# Reading a binding site: an antibody Fv against a bacterial pyrophosphatase

The target is a bacterial pyrophosphatase, or perhaps one domain of it. The binder is an antibody Fv with a heavy chain (HC) and a light chain (LC). The site poses a mixed chemical problem. Its helices carry lysines and an arginine (Lys5, Lys74, Arg78) close to acids (Glu73, Glu75, Glu81), with greasy Val77 and Ile82 among them. Beside them, a loop offers Phe68, Gly69, Phe70 and Asp71, and the chain's tail adds Glu107. A binder has to match charge with charge while still finding something to pack against.

Every structure and every outcome described here is computed; nothing has been measured. Residues are numbered sequentially along each chain, so antibody numbers may differ from standard schemes.

Target sequence: MIDLKELQKEVMRNKLEKGFNTTDTALEFCRAHEELSEAFSKHNKNHSGVAEEFADVMIFILGMCEKFGFDLEKELVRKIEINKQRKYKKEKSPEGKDVFIRIKTDEDP

Starting binder: VH: QVQLQQSGAELMKPGASVKISCKSTGYSFRRYFMEWIKQRPGHGLEWIGEIFPGSGYINYNEKFKGKATFTADTSSNTAYMQLSSLTFEDSAVYYCARDLGDDPASGMAYWGQGTSVTVSS VL: DIVMTQSPSSLSASLGGRVTITCKASQDVVGPVGWYQHRPGKGPRLLIHYSDKLAPGIPSRFSGGGSGRDYSFNISNLEPEDIATYYCLQRSRPHTFGGGTKLEIK

A model of the two together, with the target as the first chain:
């Protein structure tokens, strides 16, 4: 059973124990971008290891969430529900392509 | 405006159960965590746990597992907390509270007026 | 669980004065600390979130700060409405409050 809150704590604990970067936030964002770019490169080349790179991206995100005091599990729960309730209408662009326009409501402005 | 209206005071006997309601108005009930807080006279505040009414996702403080049970009714915009097997230590004022809404970790900006539960023989 | 040791447990100060309340965490807290006001007969009120940011509608005479294990909260230009008990809150699960500080105005 995976618990994102526990994973946040474990990632930060490991960084502190090993003396990894816990203070340079810009570097952590850059590292996450690097891993995501590597995942994309592997996908385009039909190489294995895409899921491993996504895991590396998530580890950097978990570490930053713990540093900032964010509860990622709660934010995901909230955001997934919001996304489930969003309504869209389908329209045509001037080029004739389908585009989806969000319908705003009092409950989802 | 955001309002949380709690049910009235309860006088209970040991071993009974009580269900406290927290009716929400002025916001989208399904989209925010609801927190539950206990205040014993002279003992400050304790966090009991939280529920996300939109999905039914729940976190209990381990101390209150088996004591407190959360439910939510999205058709009436009402959250509930049931306290079971009441003892004298359950005598307290109980609050519901909602987070600010732009970040669940940011703070509990909106509070109910409190529900007093008194457990006596 | 992270224990928040709040000091002092009570204090008395003059109108127009300034007070400082502290919370010390039992472990390094990397996340935000909130500060709450609880006036008699009212529900609690959020004053400070993210350790140093004013909640909406809160006057700037309230302020907060700190990091790691050591957090502080200040009220300047004390007013009669500030008579209350004040609590810090850390938001790691389980969320834990400090023991409270009862403020009286003499």
């Amino acid at each position: 059973m995976i618990d994102l809150k526990e994973l946040q704590k474990e990632v930060m604990r490991n960084k502190l124990e090993k003396g990894f970067n816990t203070t340079d936030t810009a570097l952590e964002f850059c590292r996450a971008h690097e891993e995501l770019s590597e995942a994309f490169s592997k996908h385009n080349k039909n190489h294995s290891g895409v899921a491993e790179e996504f895991a590396d991206v998530m580890i950097f995100i978990l570490g930053m969430c713990e540093k900032f005091g964010f509860d990622l599990e709660k934010e995901l729960v909230r955001k997934i529900e919001i996304n489930k309730q969003r309504k869209y209408k389908k329209e045509k662009s001037p080029e004739g392509k389908d585009v989806f326009i969000r319908i705003k409501t009092d409950e989802d402005p | 405006q955001v309002q949380l209206q709690q049910s009235g005071a309860e006088l209970m006997k040991p071993g009974a159960s009580v269900k406290i309601s927290c009716k929400s108005t002025g916001y989208s009930f399904r989209r925010y965590f609801m927190e539950w807080i206990k205040q014993r006279p002279g003992h400050g505040l304790e966090w009991i746990g939280e529920i996300f009414p939109g999905s039914g996702y729940i976190n209990y403080n381990e101390k209150f597992k088996g004591k407190a049970t959360f439910t939510a009714d999205t058709s009436s915009n009402t959250a509930y907390m049931q306290l079971s097997s009441l003892t004298f230590e359950d005598s307290a004022v109980y609050y519901c509270a909602r987070d600010l809404g732009d970040d669940p970790a940011s703070g509990m900006a909106y509070w109910g007026q409190g529900t007093s539960v008194t457990v006596s023989s | 669980d992270i224990v928040m040791t709040q000091s002092p447990s009570s204090l008395s100060a003059s109108l127009g004065g300034r007070v400082t309340i502290t919370c010390k965490a039992s472990q390094d807290v990397v996340g935000p600390v909130g500060w709450y006001q609880h006036r008699p007969g009212k529900g609690p009120r959020l004053l400070i979130h993210y350790s140093d940011k004013l909640a909406p509608g809160i006057p700037s005479r309230f302020s907060g700060g700190g990091s790691g294990r050591d957090y502080s909260f200040n009220i300047s230009n004390l007013e009669p409405e500030d008579i209350a008990t004040y609590y810090c809150l850390q938001r790691s699960r389980p969320h834990t409050f400090g023991g409270g500080t009862k403020l009286e105005i003499k």

## Round 1: HC positions 50 and 52

Two mutations fall in the second heavy-chain loop, CDR-H2: glutamate 50 to aspartate and phenylalanine 52 to glutamate. The starting binder has no reliably predicted placement on the target, so what the old residues touch is unknown. What is the verdict on this pair?

Predicted detrimental. The starting binder remains the current lead. The variant has no trustworthy placement either, so contacts cannot explain the drop.

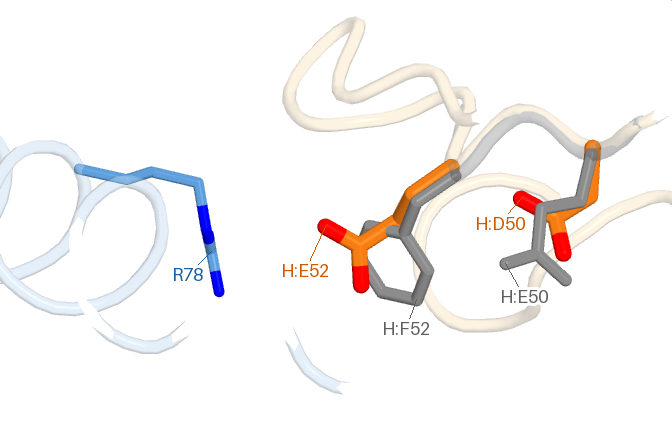
Close-up of HC phenylalanine 52 to glutamate and glutamate 50 to aspartate near target Arg78, with the old binder laid onto the new pose; old side chains are gray, new ones orange and target residues blue. In every panel, a dashed line is a polar contact in that particular model; a bond that most other predictions lack is treated as absent in the text.

## Round 2: HC positions 52 and 105

Phenylalanine 52 to leucine, in CDR-H2, is joined by alanine 105 to histidine, in CDR-H3. The contacts of both old residues are still unknown. How does the pair change affinity for the target?

It probably raises it, and the double mutant becomes the current lead. In the model, HC Leu52 packs on target Val77. The HC His105 side chain hydrogen-bonds to the backbone of Phe68 and Gly69 and packs on Gly69 and Phe70. Leucine against valine is a sensible greasy match, though the two mutations cannot be credited separately.

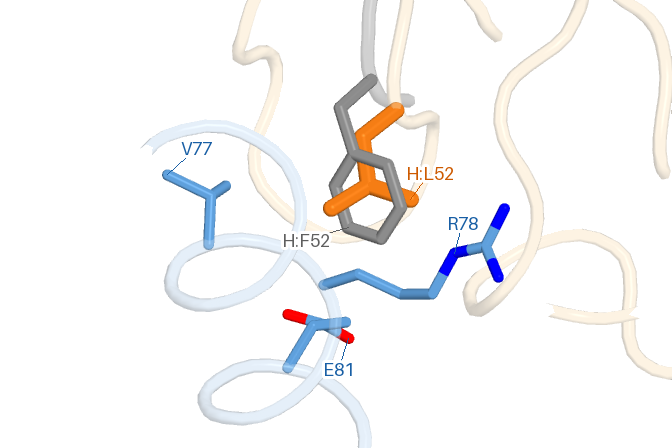
Close-up of HC phenylalanine 52 to leucine, with target Val77, Arg78 and Glu81.

## Round 3: HC positions 28 and 33

Both mutations are in CDR-H1: serine 28 to isoleucine and phenylalanine 33 to leucine. In the current lead, HC Ser28 packs on target Glu107 and HC Phe33 on Lys74. Should this pair be avoided?

Yes; predicted binding drops sharply, and the lead stands. The variant's placement is too uncertain to read contacts from. One possible reason is that isoleucine puts a greasy side chain where a small polar one met an acid.

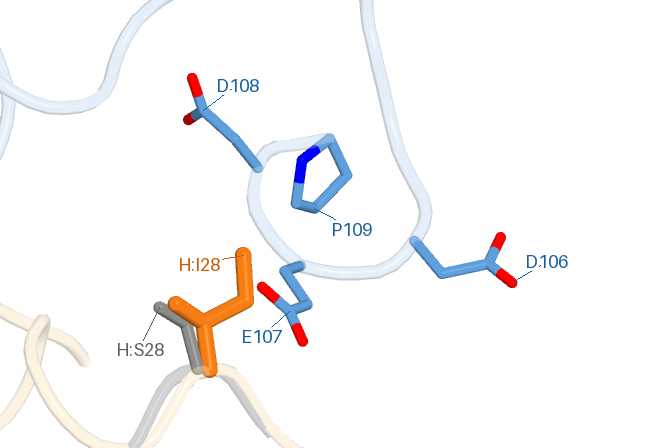
Close-up of HC serine 28 to isoleucine, laid onto the earlier design's pose, with target Asp106, Glu107, Asp108 and Pro109.

## Round 4: HC position 31 and LC position 93

Arginine 31 to threonine, in CDR-H1, comes with arginine 93 to serine, in the light chain's CDR-L3. HC Arg31 packs on target Ile82, Gln85 and Asp108, and its side chain hydrogen-bonds to the backbone of Glu107. LC Arg93 forms salt bridges with Asp71 and Glu73. If the budget covers only variants that improve binding, does this one qualify?

It qualifies; binding is predicted to go up, and both mutations are carried forward. HC Thr31 packs on Glu81 and Ile82, and its backbone hydrogen-bonds to Arg78. LC Ser93 has no steady contact. Elsewhere, HC Tyr57 gains a hydrogen bond to Lys5, while HC Glu35 loses a salt bridge with Lys74. Perhaps removing positive charge near Arg78 helps, despite the lost salt bridges.

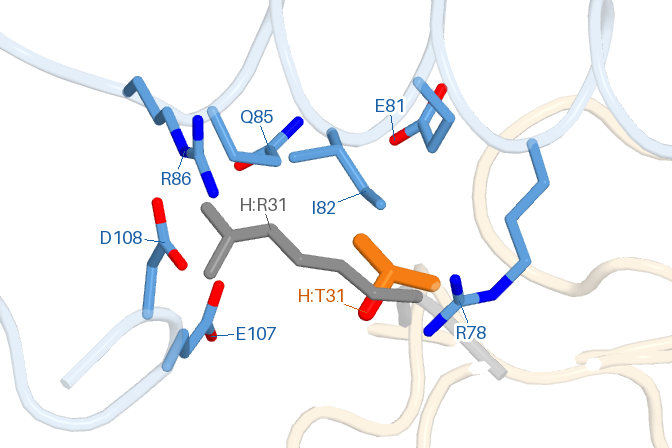
Close-up of HC arginine 31 to threonine, with target Arg78, Glu81, Ile82, Gln85, Arg86, Glu107 and Asp108.

## Round 5: HC positions 31, 54 and 102

Three mutations span the heavy-chain loops: threonine 31 to tyrosine, glycine 54 to tyrosine and aspartate 102 to asparagine. HC Thr31 has the contacts just described, and HC Gly54 only grazes target Glu81. HC Asp102, in CDR-H3, forms a salt bridge with Arg78 and a backbone hydrogen bond to it. Is the binder improved?

It appears not; predicted binding worsens greatly, and the lead stays. No dependable placement survives. Asparagine is neutral and cannot replace the salt bridge, but the two bulky tyrosines may be equally to blame.

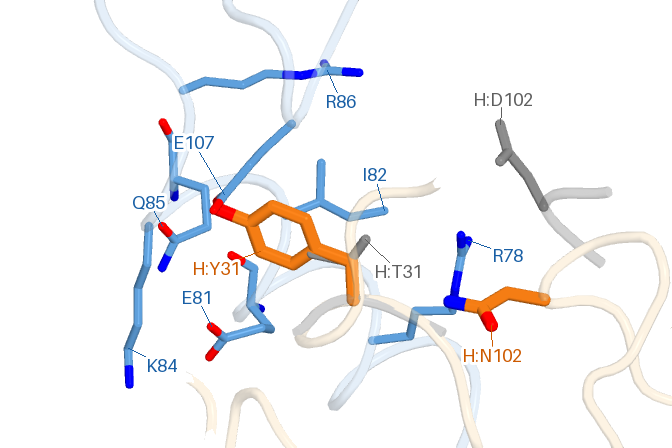
Close-up of HC threonine 31 to tyrosine and aspartate 102 to asparagine, laid onto the earlier design's pose, with target Arg78, Glu81, Ile82, Lys84, Gln85, Arg86 and Glu107.

## Round 6: HC positions 28 and 104, LC position 51

Serine 28 to asparagine (CDR-H1) and proline 104 to valine (CDR-H3) join light-chain serine 51 to alanine (CDR-L2). HC Ser28 packs on target Glu107, and its side chain hydrogen-bonds to that residue's backbone. HC Pro104 packs on Glu75 and Arg78; LC Ser51 has no steady contact. What is the verdict?

Predicted beneficial, and all three mutations enter the current lead. HC Asn28 still packs on Glu107. HC Val104 packs on Lys74, Glu75 and Arg78, and its backbone hydrogen-bonds to Lys74 and Glu75. LC Ala51 touches nothing steadily. The added contacts at 104 are a plausible contributor, not a proven one.

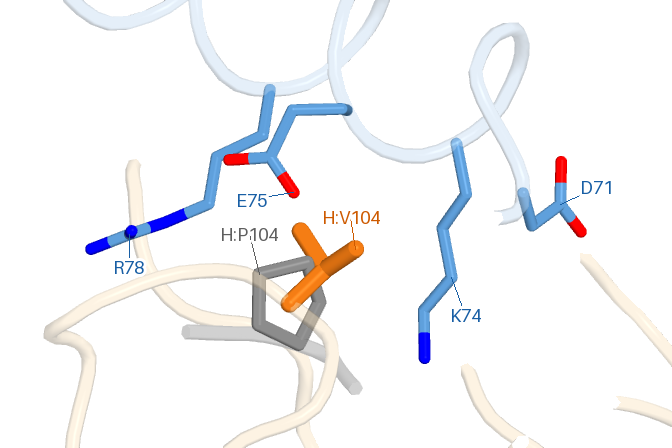
Close-up of HC proline 104 to valine, with target Asp71, Lys74, Glu75 and Arg78.

## Round 7: HC positions 103 and 105

Two CDR-H3 mutations come together: aspartate 103 to tyrosine and histidine 105 to threonine. HC Asp103 sits near target Glu75, acid beside acid. HC His105 packs on Phe70 and Asp71, and its side chain hydrogen-bonds to the backbone of Asp71. How does the pair change affinity?

It probably leaves it about unchanged, so the mutations are not kept. HC Tyr103 packs on Phe70, and the HC Thr105 side chain hydrogen-bonds to the backbone of Gly69. Contacts won and lost may roughly cancel: HC Asn28 gains a hydrogen bond to Gln85, for example, while HC Phe33 stops packing on Arg78.

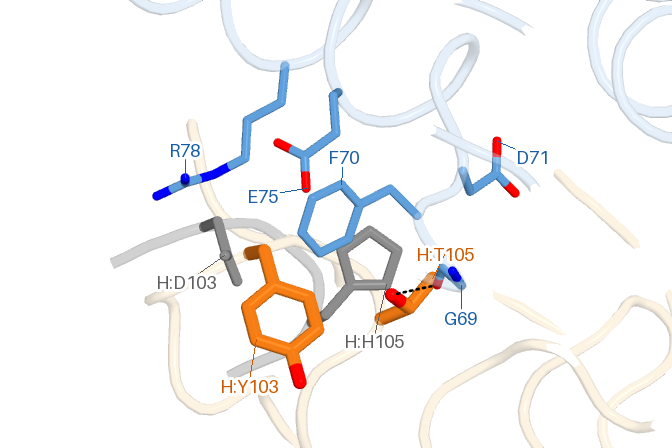
Close-up of HC histidine 105 to threonine and aspartate 103 to tyrosine, with target Gly69, Phe70, Asp71, Glu75 and Arg78.

## Round 8: HC positions 27 and 54

Tyrosine 27 to aspartate, in CDR-H1, pairs with glycine 54 to alanine, in CDR-H2. Both old residues make only light contact, HC Tyr27 with target Glu107 and HC Gly54 with Glu81. Should the pair be avoided?

Yes; predicted binding falls steeply, and the lead is kept. The new placement is unreliable. Aspartate would bring negative charge toward Glu107, which may contribute.

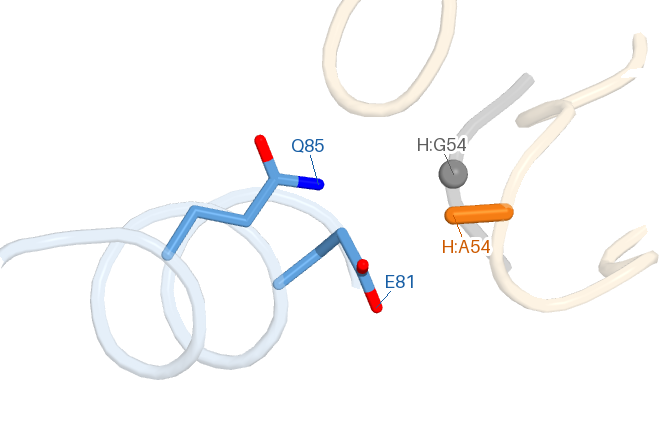
Close-up of HC glycine 54 to alanine, with target Glu81 and Gln85.

## Round 9: HC positions 28 and 50

Asparagine 28 to arginine, in CDR-H1, is combined with glutamate 50 to lysine, in CDR-H2. HC Asn28 packs on target Glu107; HC Glu50 packs on Lys74 and forms a salt bridge with it. Does this variant qualify for a budget reserved for better binders?

It doesn't; binding is predicted to go down by a wide margin, and the lead holds. There is no confident placement to inspect. Lysine at 50 would set positive charge against Lys74, a likely penalty, though arginine 28 could also matter.

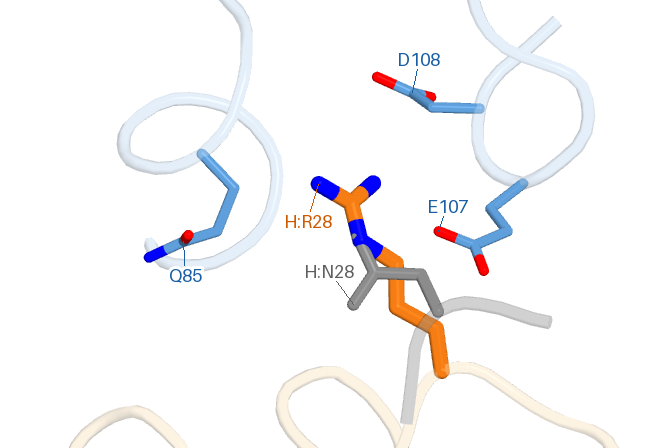
Close-up of HC asparagine 28 to arginine, with target Gln85, Glu107 and Asp108.

## Round 10: HC positions 57 and 105

Tyrosine 57 to glutamine, in CDR-H2, accompanies histidine 105 to tyrosine, in CDR-H3. HC Tyr57 hydrogen-bonds to target Lys5 and Glu73 and packs on Glu73 and Val77. HC His105 contacts Phe70 and Asp71 as before. Is the binder improved?

It appears not; predicted binding worsens severely, and the lead is unchanged. The variant cannot be placed with confidence. Glutamine lacks the aromatic ring that packs beside Val77, which may be part of the cost.

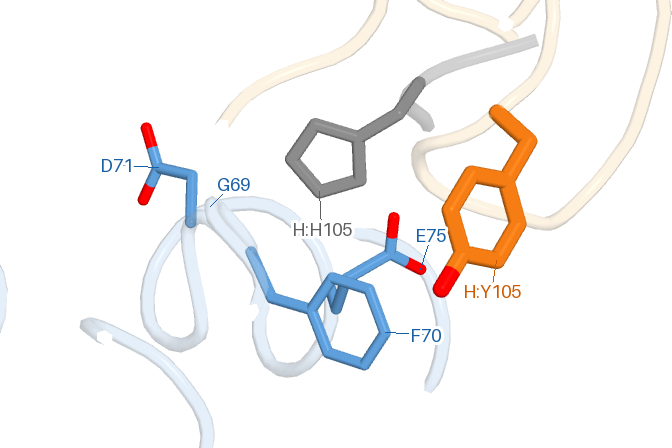
Close-up of HC histidine 105 to tyrosine, with target Gly69, Phe70, Asp71 and Glu75.

## Round 11: LC positions 30 and 53

Attention moves to the light chain: valine 30 to glycine in CDR-L1 and lysine 53 to arginine in CDR-L2. LC Val30 packs on target Phe68, while LC Lys53 has no steady contact. What is the verdict?

Predicted beneficial; both mutations join the current lead. LC Gly30 now only skims Lys67, Phe68 and Gly69, and LC Arg53 still touches nothing steadily. Nearby LC Pro32 gains packing on Phe70. The smaller glycine may make room for that.

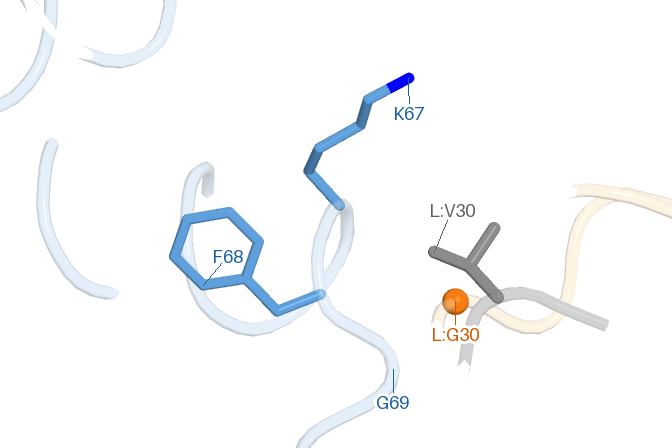
Close-up of LC valine 30 to glycine, with target Lys67, Phe68 and Gly69.

## Round 12: HC position 102, LC positions 31 and 94

Aspartate 102 to glutamate (CDR-H3) is tried with light-chain glycine 31 to serine (CDR-L1) and proline 94 to glycine (CDR-L3). HC Asp102 now has only a slight contact with target Arg78, LC Gly31 a slight one with Phe68, and LC Pro94 none that is steady. How does the trio change affinity?

It probably raises it, and the trio is carried forward. LC Ser31 and Phe68 share a backbone-to-backbone hydrogen bond. The LC Ser92 side chain newly hydrogen-bonds to the backbone of Gly69. HC Glu102 and LC Gly94 make no steady contact, so the visible gains lie along the target's loop.

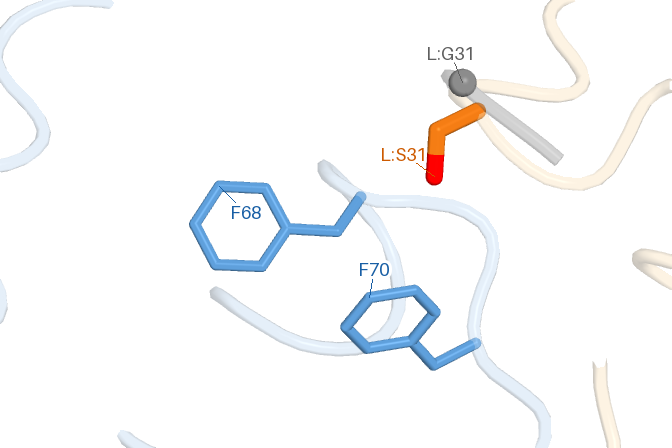
Close-up of LC glycine 31 to serine, with target Phe68 and Phe70.

## Round 13: HC position 50 and LC position 32

Glutamate 50 to glutamine, in CDR-H2, is paired with proline 32 to serine, in CDR-L1. HC Glu50 keeps its salt bridge with target Lys74, and LC Pro32 packs on Gly69 and Phe70. Should the pair be avoided?

Yes; predicted binding drops heavily, and the lead remains. HC Gln50 still packs on Lys74 and hydrogen-bonds to it, and the LC Ser32 side chain hydrogen-bonds to the backbone of Gly69. But the backbone bond between LC Ser31 and Phe68 disappears. Neutral glutamine cannot form a salt bridge, a probable part of the loss.

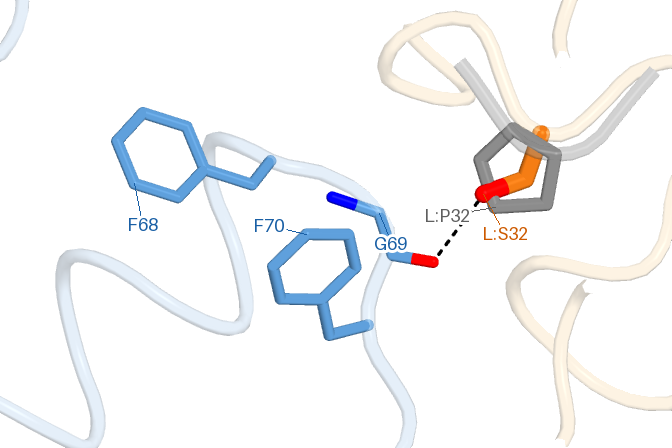
Close-up of LC proline 32 to serine, with target Phe68, Gly69 and Phe70.

## Round 14: HC positions 27, 31 and 104

Three heavy-chain mutations arrive together: tyrosine 27 to arginine, threonine 31 to aspartate and valine 104 to alanine. HC Tyr27 lightly meets target Glu107. HC Thr31 packs on Glu81, Ile82 and Gln85, with a backbone hydrogen bond to Arg78. HC Val104 packs on Lys74, Glu75 and Arg78, with a backbone hydrogen bond to Glu75. Does this variant qualify as an improvement?

It doesn't; binding is predicted to go down, and the lead stays. HC Arg27 gains a backbone hydrogen bond to Glu107, but HC Asp31 now faces Glu81, like charge to like. HC Ala104 keeps its bond to Glu75 yet packs only on Lys74. The charge clash and the smaller side chain at 104 may both count.

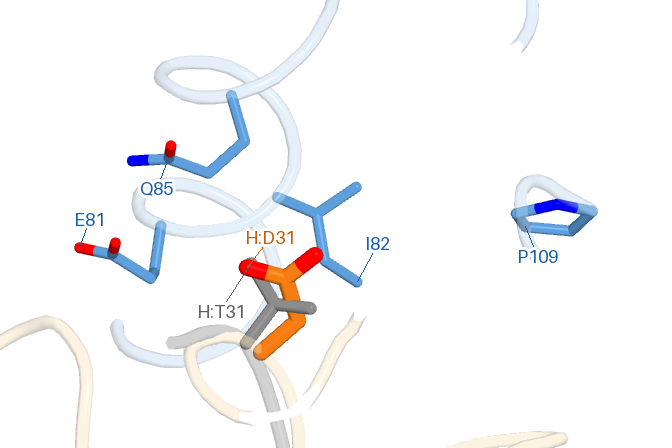
Close-up of HC threonine 31 to aspartate, with target Glu81, Ile82, Gln85 and Pro109.

## Round 15: HC position 104 and LC position 31

Valine 104 to tyrosine, in CDR-H3, is joined by serine 31 to arginine, in CDR-L1. HC Val104 has the contacts just described, and LC Ser31 shares its backbone hydrogen bond with target Phe68. Is the binder improved?

It appears not; predicted binding worsens, and the lead is retained. HC Tyr104 makes only slight contact with Glu75, and LC Arg31 with Phe68. HC His105 loses its contacts with Asp71, and LC Pro32 its packing on Phe70. Both new side chains are much larger, which may disturb their neighbors.

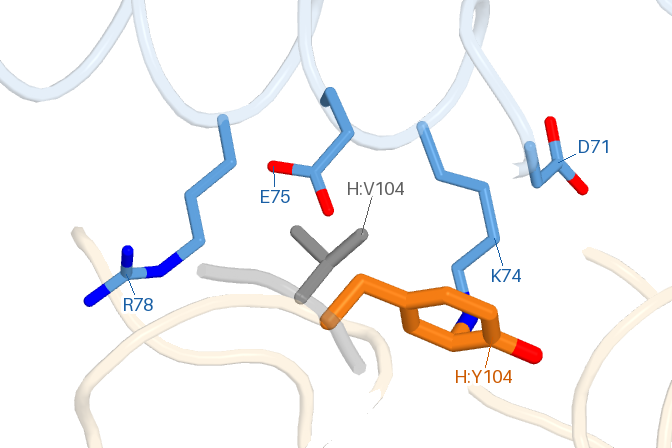
Close-up of HC valine 104 to tyrosine, with target Asp71, Lys74, Glu75 and Arg78.

## The overall best design

The lead from round 12 is the overall best. It is predicted to bind far better than the starting binder, though its modelled interface earns only moderate confidence.

Final binder: VH: QVQLQQSGAELMKPGASVKISCKSTGYNFRTYFMEWIKQRPGHGLEWIGEILPGSGYINYNEKFKGKATFTADTSSNTAYMQLSSLTFEDSAVYYCARDLGEDVHSGMAYWGQGTSVTVSS VL: DIVMTQSPSSLSASLGGRVTITCKASQDVGSPVGWYQHRPGKGPRLLIHYADRLAPGIPSRFSGGGSGRDYSFNISNLEPEDIATYYCLQRSSGHTFGGGTKLEIK

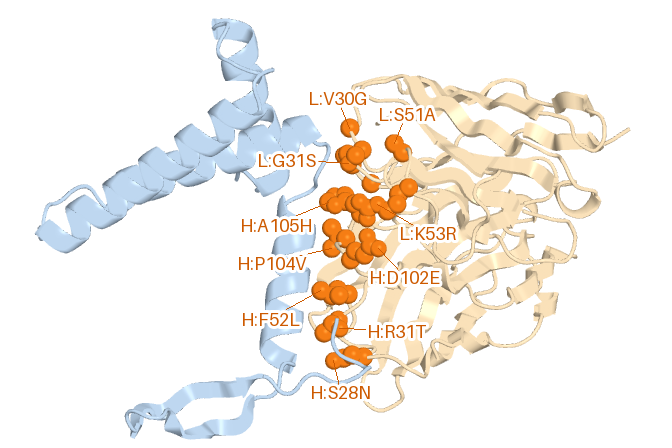
The whole final complex, with the target in pale blue, the binder in pale orange and the side chains that differ from the start as orange spheres.

## What this target wants from a binder

Every round combines mutations, so these lessons are what the predictions favor, not proven effects of single residues.

At HC 50, facing Lys74, they favor glutamate: aspartate, lysine and glutamine all appear in weaker variants. At HC 52, beside Val77 and Arg78, leucine looks suitable and glutamate does not. HC Tyr57 and HC Phe33 supply aromatic rings near Val77 and Lys74, and variants that replace either do much worse.

HC 31 seems to want a small, uncharged side chain; variants with tyrosine or aspartate fall behind threonine. HC 104 favors a mid-sized greasy one: valine arrives with an improvement, while alanine and tyrosine appear in poorer designs. HC His105 reaches the Phe70 and Asp71 loop, though threonine may serve about as well. Near Glu107, small polar residues at HC 28 are the safer choice over isoleucine or arginine.

On the light chain, Gly30, Ser31, Pro32 and Ser92 line the Phe68 to Phe70 loop. Compact residues appear to suit it, and arginine at 31 does not.

Above all, avoid placing like charges together, and be wary of bulk where a small residue already fits.